Designing a minibinder for an archaeal glycine cleavage system protein H

A tryptophan sits in a loop at the site studied here, on glycine cleavage system protein H from Candidatus Bathyarchaeota archaeon. The binder is an 88-residue minibinder. All structures and binding effects described here are computed, and none is measured.

Target sequence: MIGYKSVYVKQERELAGKIIEVTPQHIWVQVTPEGNIRIGLTDYAARHLKGIASVITEPVGREVKKMEPIGMVETWMFIFDIYSPVAGKIVKVNEALKTEPQLINEDPCGEGWILEIKPEE

Starting binder: QLVDDIEAVLREFREQLEFLAEAPEPPGSNRFLILDRGGERYIIRPNLEPPPEDLSEEERAAFRRAQIEANLARLREIMEAIQAREAQ

Modelled complex:
Amino acid sequence: MIGYKSVYVKQERELAGKIIEVTPQHIWVQVTPEGNIRIGLTDYAARHLKGIASVITEPVGREVKKMEPIGMVETWMFIFDIYSPVAGKIVKVNEALKTEPQLINEDPCGEGWILEIKPEE
Amino acid sequence: QLVDDIEAVLREFREQLEFLAEAPEPPGSNRFLILDRGGERYIIRPNLEPPPEDLSEEERAAFRRAQIEANLARLREIMEAIQAREAQ
């Protein structure tokens, strides 16, 4: 637990390309080279979300507000909403999760990424 | 055997409830427990209100424990009712 908190003590410009955990929301964010926000579940969340059966997201093109639900992860035991850390527009979703949702459990901070948001200015 | 099944499910739900309780829900959010039983799916919204402000660490821990136990008691009642229905 303590290791999670040490990860997100960074200045914004130093955060480009780095994964930052957004506790207590159980997500990580990464600033892409395009300046978009890539989002996924932390290792901690992935350990607790055993047996991910599906991932459902709002579609590409959807305008979202900060803290708006933008997706759901369903396991055999519960549904967990994912919230946008920023206002913006969904510009990319990880299509692999439609057939391989277990990537979130296997590689939460890599191939298990969920979606990308182009933030509002 | 049936009691053992309920206890095993409750142990797993305890872990999930503790996880869910770590993140306060934003207004309008949805976090649900899923119980699949007898070909039916039951969607259960846990009661995970944040503890009152200004509690000591010990008081917050006690509040959280009581909250988890209350949710588990409710889940047990639901599972027992489903089990009774299935036995008919």
């Amino acid at each position: 637990m303590i290791g999670y908190k040490s990860v997100y003590v960074k200045q914004e410009r130093e955060l480009a390309g780095k994964i930052i955990e957004v506790t207590p929301q159980h997500i990580w964010v990464q600033v892409t080279p395009e300046g978009n926000i890539r989002i996924g579940l932390t290792d901690y969340a992935a350990r607790h979300l055993k047996g991910i059966a599906s991932v459902i997201t709002e579609p590409v093109g959807r305008e979202v507000k900060k803290m708006e639900p933008i997706g759901m992860v369903e396991t055999w035991m519960f549904i967990f909403d994912i919230y946008s850390p920023v206002a913006g527009k969904i510009v990319k979703v990880n299509e692999a999760l439609k057939t391989e949702p277990q990537l979130i459990n296997e590689d939460p901070c890599g191939e298990g990424w969920i979606l990308e948001i182009k933030p509002e200015e | 055997q049936l009691v053992d099944d309920i206890e095993a499910v409750l142990r797993e739900f305890r872990e999930q409830l503790e996880f869910l309780a770590e993140a306060p829900e934003p207004p309008g959010s949805n976090r649900f427990l899923i119980l699949d039983r007898g070909g039916e799916r039951y969607i259960i919204r846990p009661n995970l209100e944040p503890p009152p402000e200004d509690l000591s660490e010990e008081e917050r821990a006690a509040f959280r424990r009581a909250q988890i136990e209350a949710n588990l008691a409710r889940l047990r009642e639901i599972m027992e009712a489903i089990q009774a229905r299935e036995a008919q």

Every mutation is in the binder. Each mutant is built on, and compared with, the best design so far, called the baseline.

Would you estimate that D36R improves, impairs, or maintains binding?

Result: It likely improves binding and becomes the baseline. The starting design cannot be placed reliably on the target. With arginine at this first-strand position, the binder forms a salt bridge with target E74, lies against target W76 and hydrogen-bonds to its backbone. A long, positive side chain plausibly suits the acidic neighbor better than aspartate does.

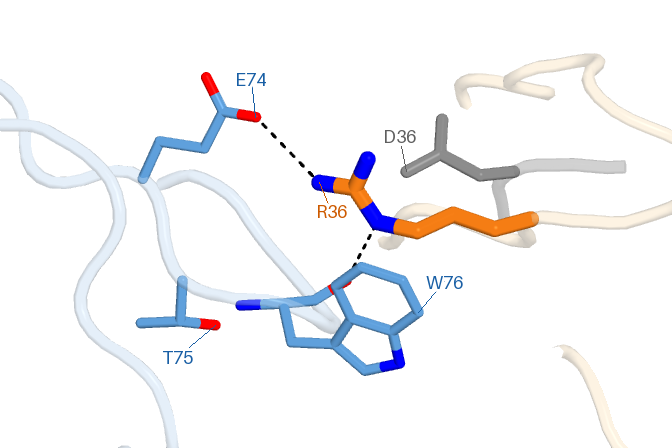
D36R near target E74, T75 and W76, with the old side chain gray, the new one orange and target residues blue. Dashes in these pictures mark polar contacts in a single prediction; the discussion ignores those that don't recur across predictions.

Does F32Q leave binding intact?

Result: Yes, predicted binding is essentially untouched, and the baseline stays. Glutamine gives up the ring's contact with target I79 but keeps the backbone hydrogen bond to it, while binder N30 loses its backbone pairing with target D81. The ring at this first-strand position appears dispensable in this design.

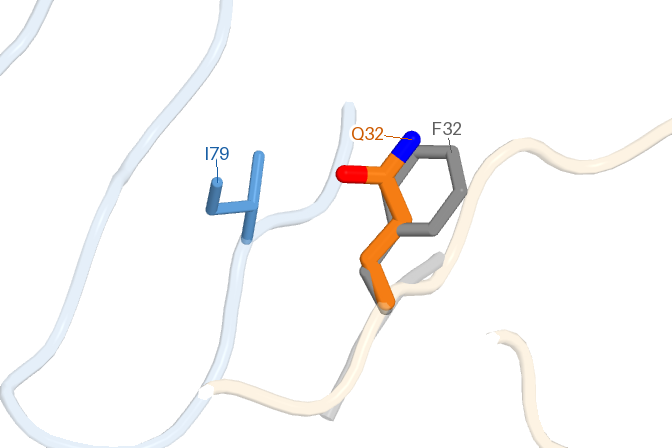
F32Q beside target I79.

In your view, does F13Y/A23I make the binder stick better?

Result: Yes, predicted binding improves, and both mutations join the baseline. Position 13, in the first helix, rests against target M77 with either ring. In the following loop, A23 touches target P24, whereas the larger isoleucine reaches target H26. The added nonpolar surface may help, but neither mutation is tested alone.

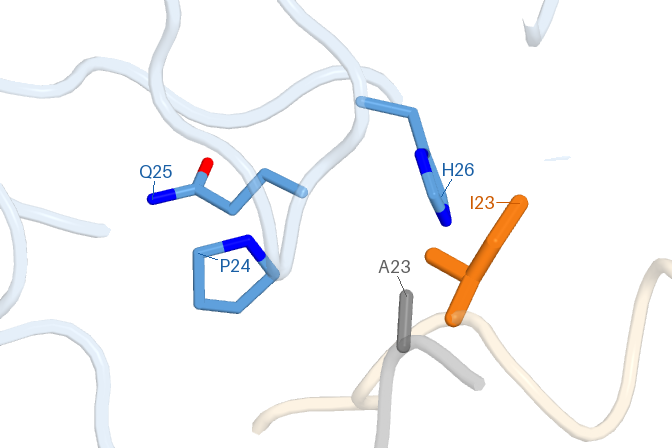
A23I with target P24, Q25 and H26.

Is E12F/E22Q likely to improve, impair, or maintain binding?

Result: It likely impairs binding and is dropped. Both positions lie in the first helix. Residue 12 touches target M77 before and after, but Q22 only grazes target Y44, to which glutamate forms a hydrogen bond. Neutral glutamine is the weaker acceptor, which may contribute.

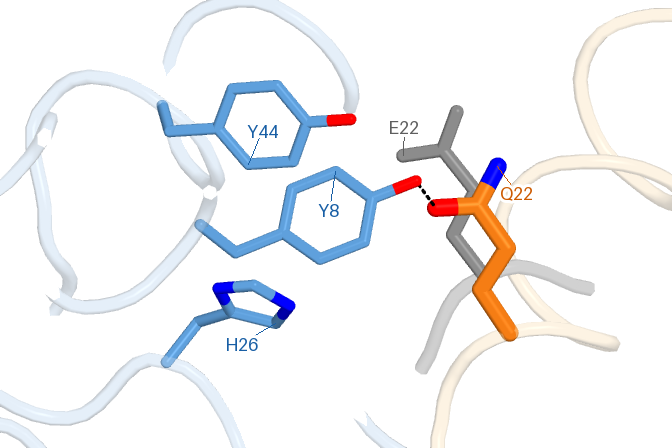
E22Q with target Y8, H26 and Y44.

Does binding survive Y13D/L20E?

Result: No, predicted binding is much weaker, and the mutant has no dependable placement. In the baseline's first helix, Y13 meets target M77 and L20 nestles against target F78 and F80. Burying acids against these nonpolar groups is probably costly, though the blame cannot be divided.

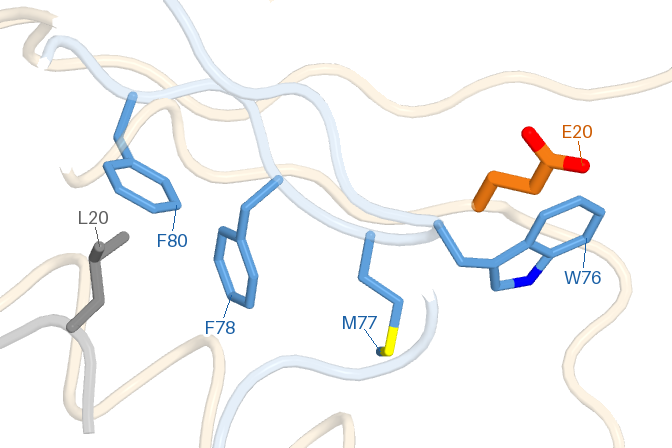
L20E laid onto the earlier design's pose, with target W76, M77, F78 and F80.

Would I34R give the binder a better hold?

Result: No, it makes predicted binding far worse. I34, in the first strand, contacts target E74, M77, F78 and I79 and pairs its backbone with that of M77. With arginine, no convincing bound arrangement emerges. Despite the nearby acid, this largely hydrophobic spot seems unsuited to a long, charged side chain.

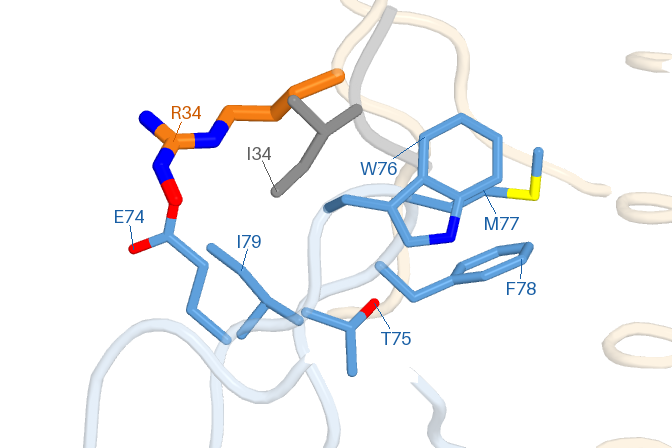
I34R with target E74, T75, W76, M77, F78 and I79.

What is your estimate for E12D: improved, impaired, or maintained binding?

Result: Binding is likely maintained, so the baseline keeps E12. Aspartate preserves the contact with target M77 and forms a salt bridge with target K50, while binder F19 gains contact with target F78. These additions bring no clear advantage, and either acid appears acceptable here.

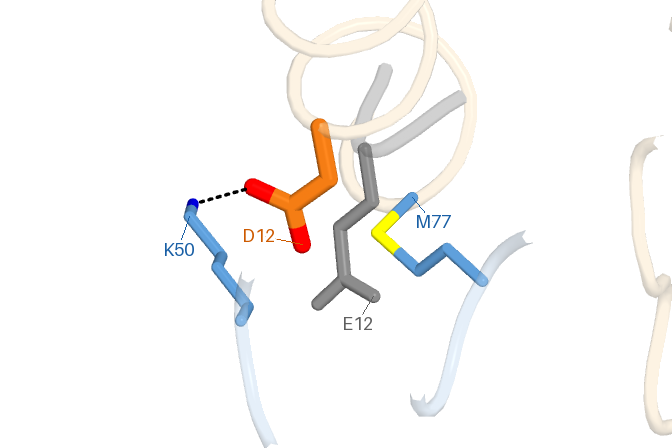
E12D beside target K50 and M77.

Does Q16I/I43L/N47D leave binding intact?

Result: Yes, and predicted binding improves greatly, so all three enter the baseline. In the first helix, position 16 trades a hydrogen bond to the backbone of target H48 for contact with target K50, still touching target M77 and F78. Binder E15 also meets target K50, and binder F19 settles against target F78 and F80, although R36 loses its salt bridge.

Position 43, in the second strand, only brushes target I79 either way, and loop position 47 makes no lasting contact. A helix seated more snugly by isoleucine is therefore a reasonable explanation, but no mutant isolates it.

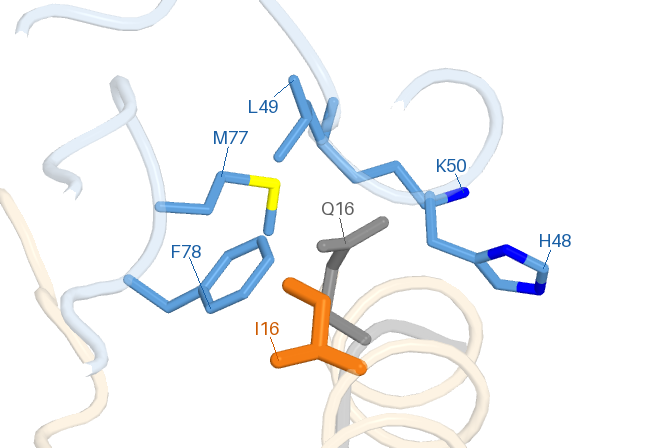
Q16I with target H48, L49, K50, M77 and F78.

Do you think L33V makes the binder stick better?

Result: No, predicted binding is worse, and leucine stays. Either residue at this first-strand position only skims target M77 and F78. Elsewhere, binder E22 loses its packing against target H26, while binder L43 gains contact with target I79. The local contacts do not explain the decline; leucine may help support the binder's own fold.

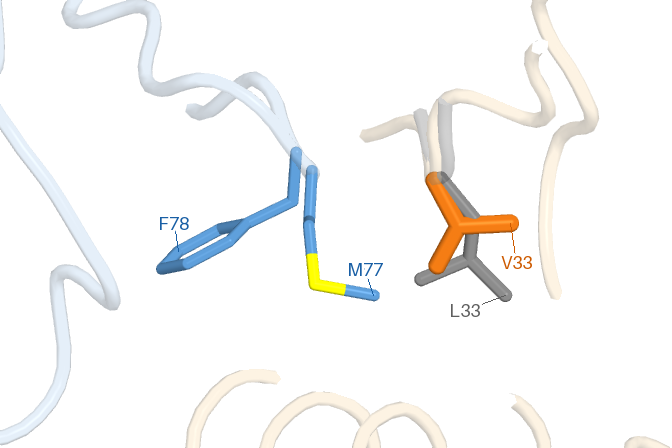
L33V near target M77 and F78.

Should E22R/R31F improve, impair, or maintain binding?

Result: It likely impairs binding severely. Arginine forfeits the hydrogen bonds that E22 makes to target H26 and Y44. F31, in the first strand, gains contact with target F78 and F80, but the binder shifts. Despite other new contacts, its Y13 leaves target M77 and its E15 and I16 leave target K50, suggesting that the strand's gains cannot repay the helix's losses.

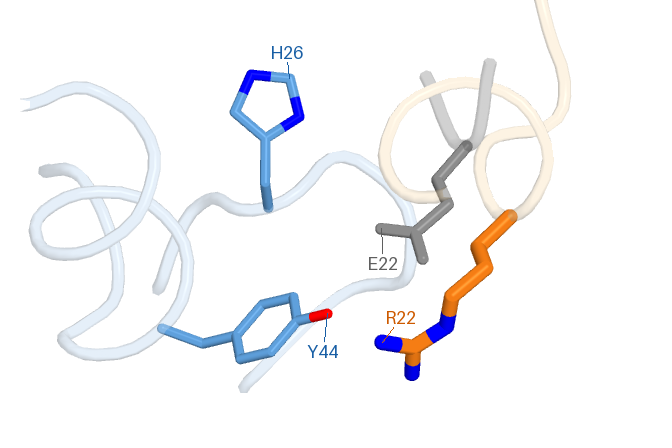
E22R beside target H26 and Y44.

Does binding hold up under E25I/F32Q/L33V?

Result: No, it is predicted to fall sharply. Loop position 25 has no stable target contact before or after, Q32 keeps only the backbone bond to target I79, and V33 now touches target F78. The binder shifts and R36 regains its salt bridge, but binder F19 parts from target F78 and F80, and binder E15 from target K50. Uncovering those rings may add to the cost of L33V.

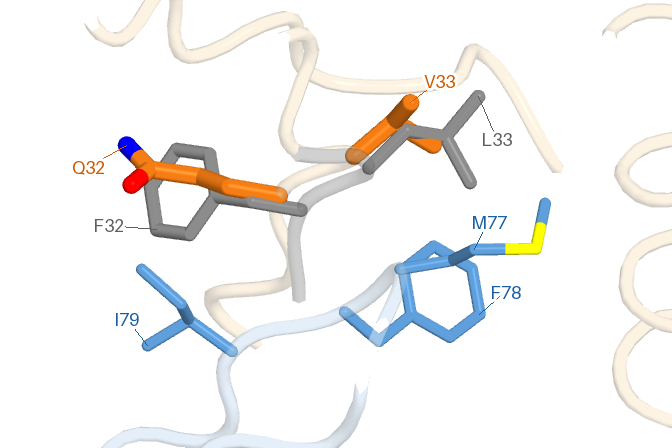
F32Q and L33V with target M77, F78 and I79, the old binder laid onto the new pose.

Would you expect R11A/L33V/I68V to tighten binding?

Result: No, predicted binding worsens. Positions 11 and 68, in the first and second helices, make no persistent contact with the target, and position 33 remains marginal. Binder I16 loses touch with target K50. The outcome resembles that of L33V alone, which may be enough to account for it.

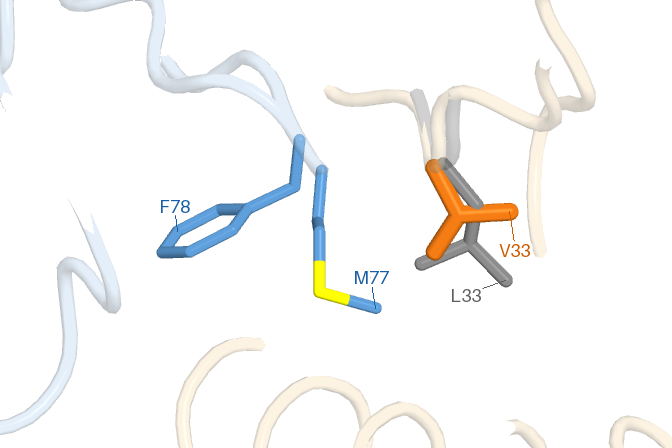
L33V with target M77 and F78.

Do you estimate that N30V/L33V improves, impairs, or maintains binding?

Result: It likely impairs binding greatly. Position 30, in the first strand, keeps its backbone hydrogen bonding with target D81. The losses appear in the helix, where binder E15 and I16 release target K50 and binder F19 exchanges target F80 for target L49. The strand mutations may be altering how the helix sits.

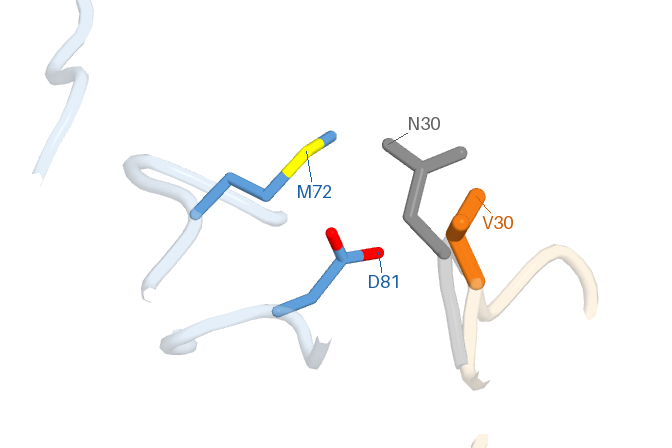
N30V near target M72 and D81.

Does L33V/Q67A leave binding intact?

Result: No, modelled binding is much poorer. Position 67, in the second helix, has no regular target partner, and V33 hardly reaches the target. Yet binder E15 and I16 again lose target K50, and binder F19 loses target F80, even as the R36 salt bridge returns. Contacts at the mutated positions do not explain so large a drop.

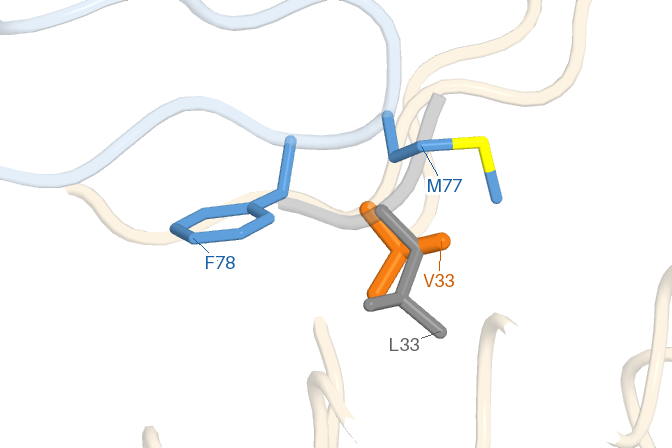
L33V alongside target M77 and F78.

In your view, does I16V/L20Y/I34M strengthen the binder's grip?

Result: No, predicted binding becomes far worse. The smaller V16 no longer reaches target K50, the bulkier Y20 adds target L49 to its partners, and M34 loses target F78. Binder F19 also comes away from target F78 and F80. This surface seems to select for shape as well as hydrophobicity, though no single mutation can be blamed.

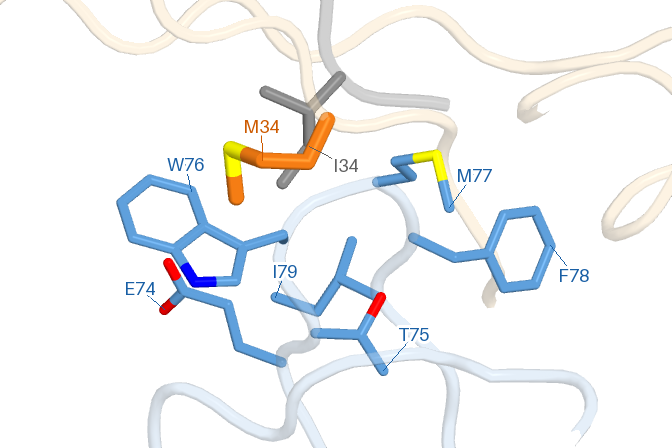
I34M with target E74, T75, W76, M77, F78 and I79.

Is binding improved, impaired, or maintained by E22P/F32Q/L33V?

Result: It is likely impaired by a wide margin. Proline abandons target H26 and Y44 and, lacking a backbone amide hydrogen, may distort the helix end. Q32 loses side-chain contact with target I79, V33 stays peripheral, and binder E15 and I16 lose target K50. Several costs probably combine.

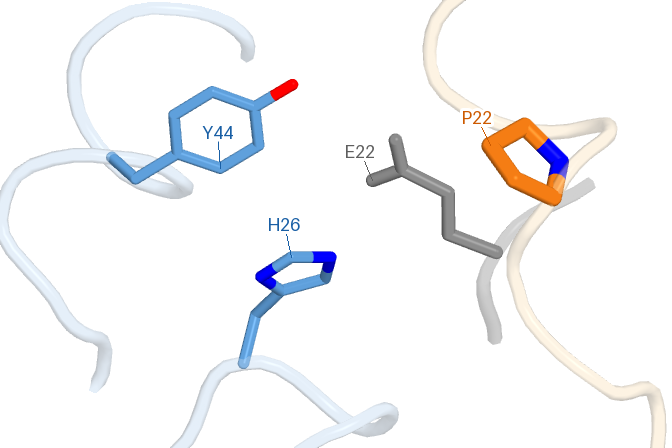
E22P beside target H26 and Y44.

Does E22Y/I23E/F32V preserve binding?

Result: No, computed binding is far weaker. Tyrosine keeps none of the contacts of E22, and position 23, which in this baseline rests on target F80, touches target P24 instead. V32 retains both backbone bonding and packing with target I79, while binder E15 loses its salt bridge to target K50. The changes around the helix end look the likelier cause.

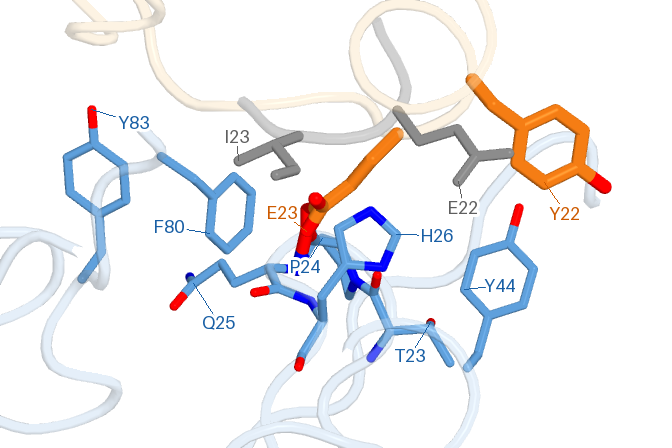
I23E and E22Y with target T23, P24, Q25, H26, Y44, F80 and Y83.

Do you think L20M/E22A makes the binder stick better?

Result: No, predicted binding is worse, and the baseline stands. Methionine keeps target F78 but loses target F80, and alanine's side chain cannot hydrogen-bond to target H26 or Y44. Either loss could explain the decline.

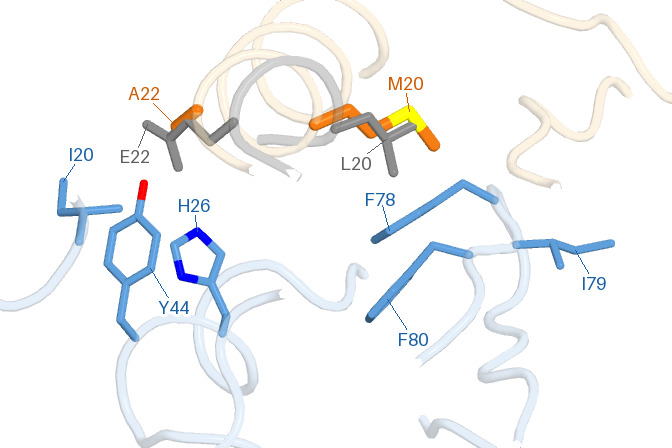
E22A and L20M with target I20, H26, Y44, F78, I79 and F80.

The best design carries F13Y/Q16I/A23I/D36R/I43L/N47D. It is predicted to bind far better than the start, with a confidently modelled interface.

Final binder: QLVDDIEAVLREYREILEFLAEIPEPPGSNRFLILRRGGERYLIRPDLEPPPEDLSEEERAAFRRAQIEANLARLREIMEAIQAREAQ

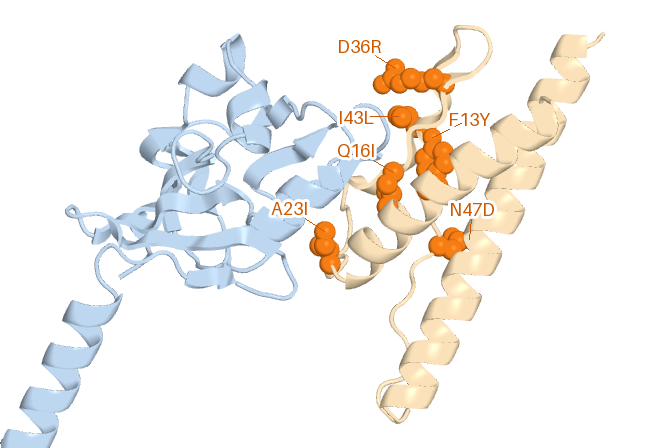
The whole final complex, with the target pale blue, the binder pale orange and side chains that differ from the start as orange spheres.

What does this target want from a binder? The predictions favor close hydrophobic cover of target M77, F78 and F80, supplied by aromatic Y13 and F19 and branched I16, L20, I23 and I34. They also favor a strand whose backbone, at binder positions 30, 32 and 34, pairs with target D81, I79 and M77.

Around that center, the favored design uses polar partners. Acids at binder positions 12 and 15 face target K50, binder E22 hydrogen-bonds to target H26 and Y44, and binder R41 pairs with target E74. Arginine at position 36, the only gain traced to a single mutation, holds target W76 even without its earlier salt bridge.

The predictions argue against arginine at position 34 and valine at position 33, although the latter scarcely meets the target. With less certainty, because the mutations come in groups, they also discourage acids at 13, 20 and 23, reshaping the side chains at 16, 20 and 34, and replacing the glutamate at 22.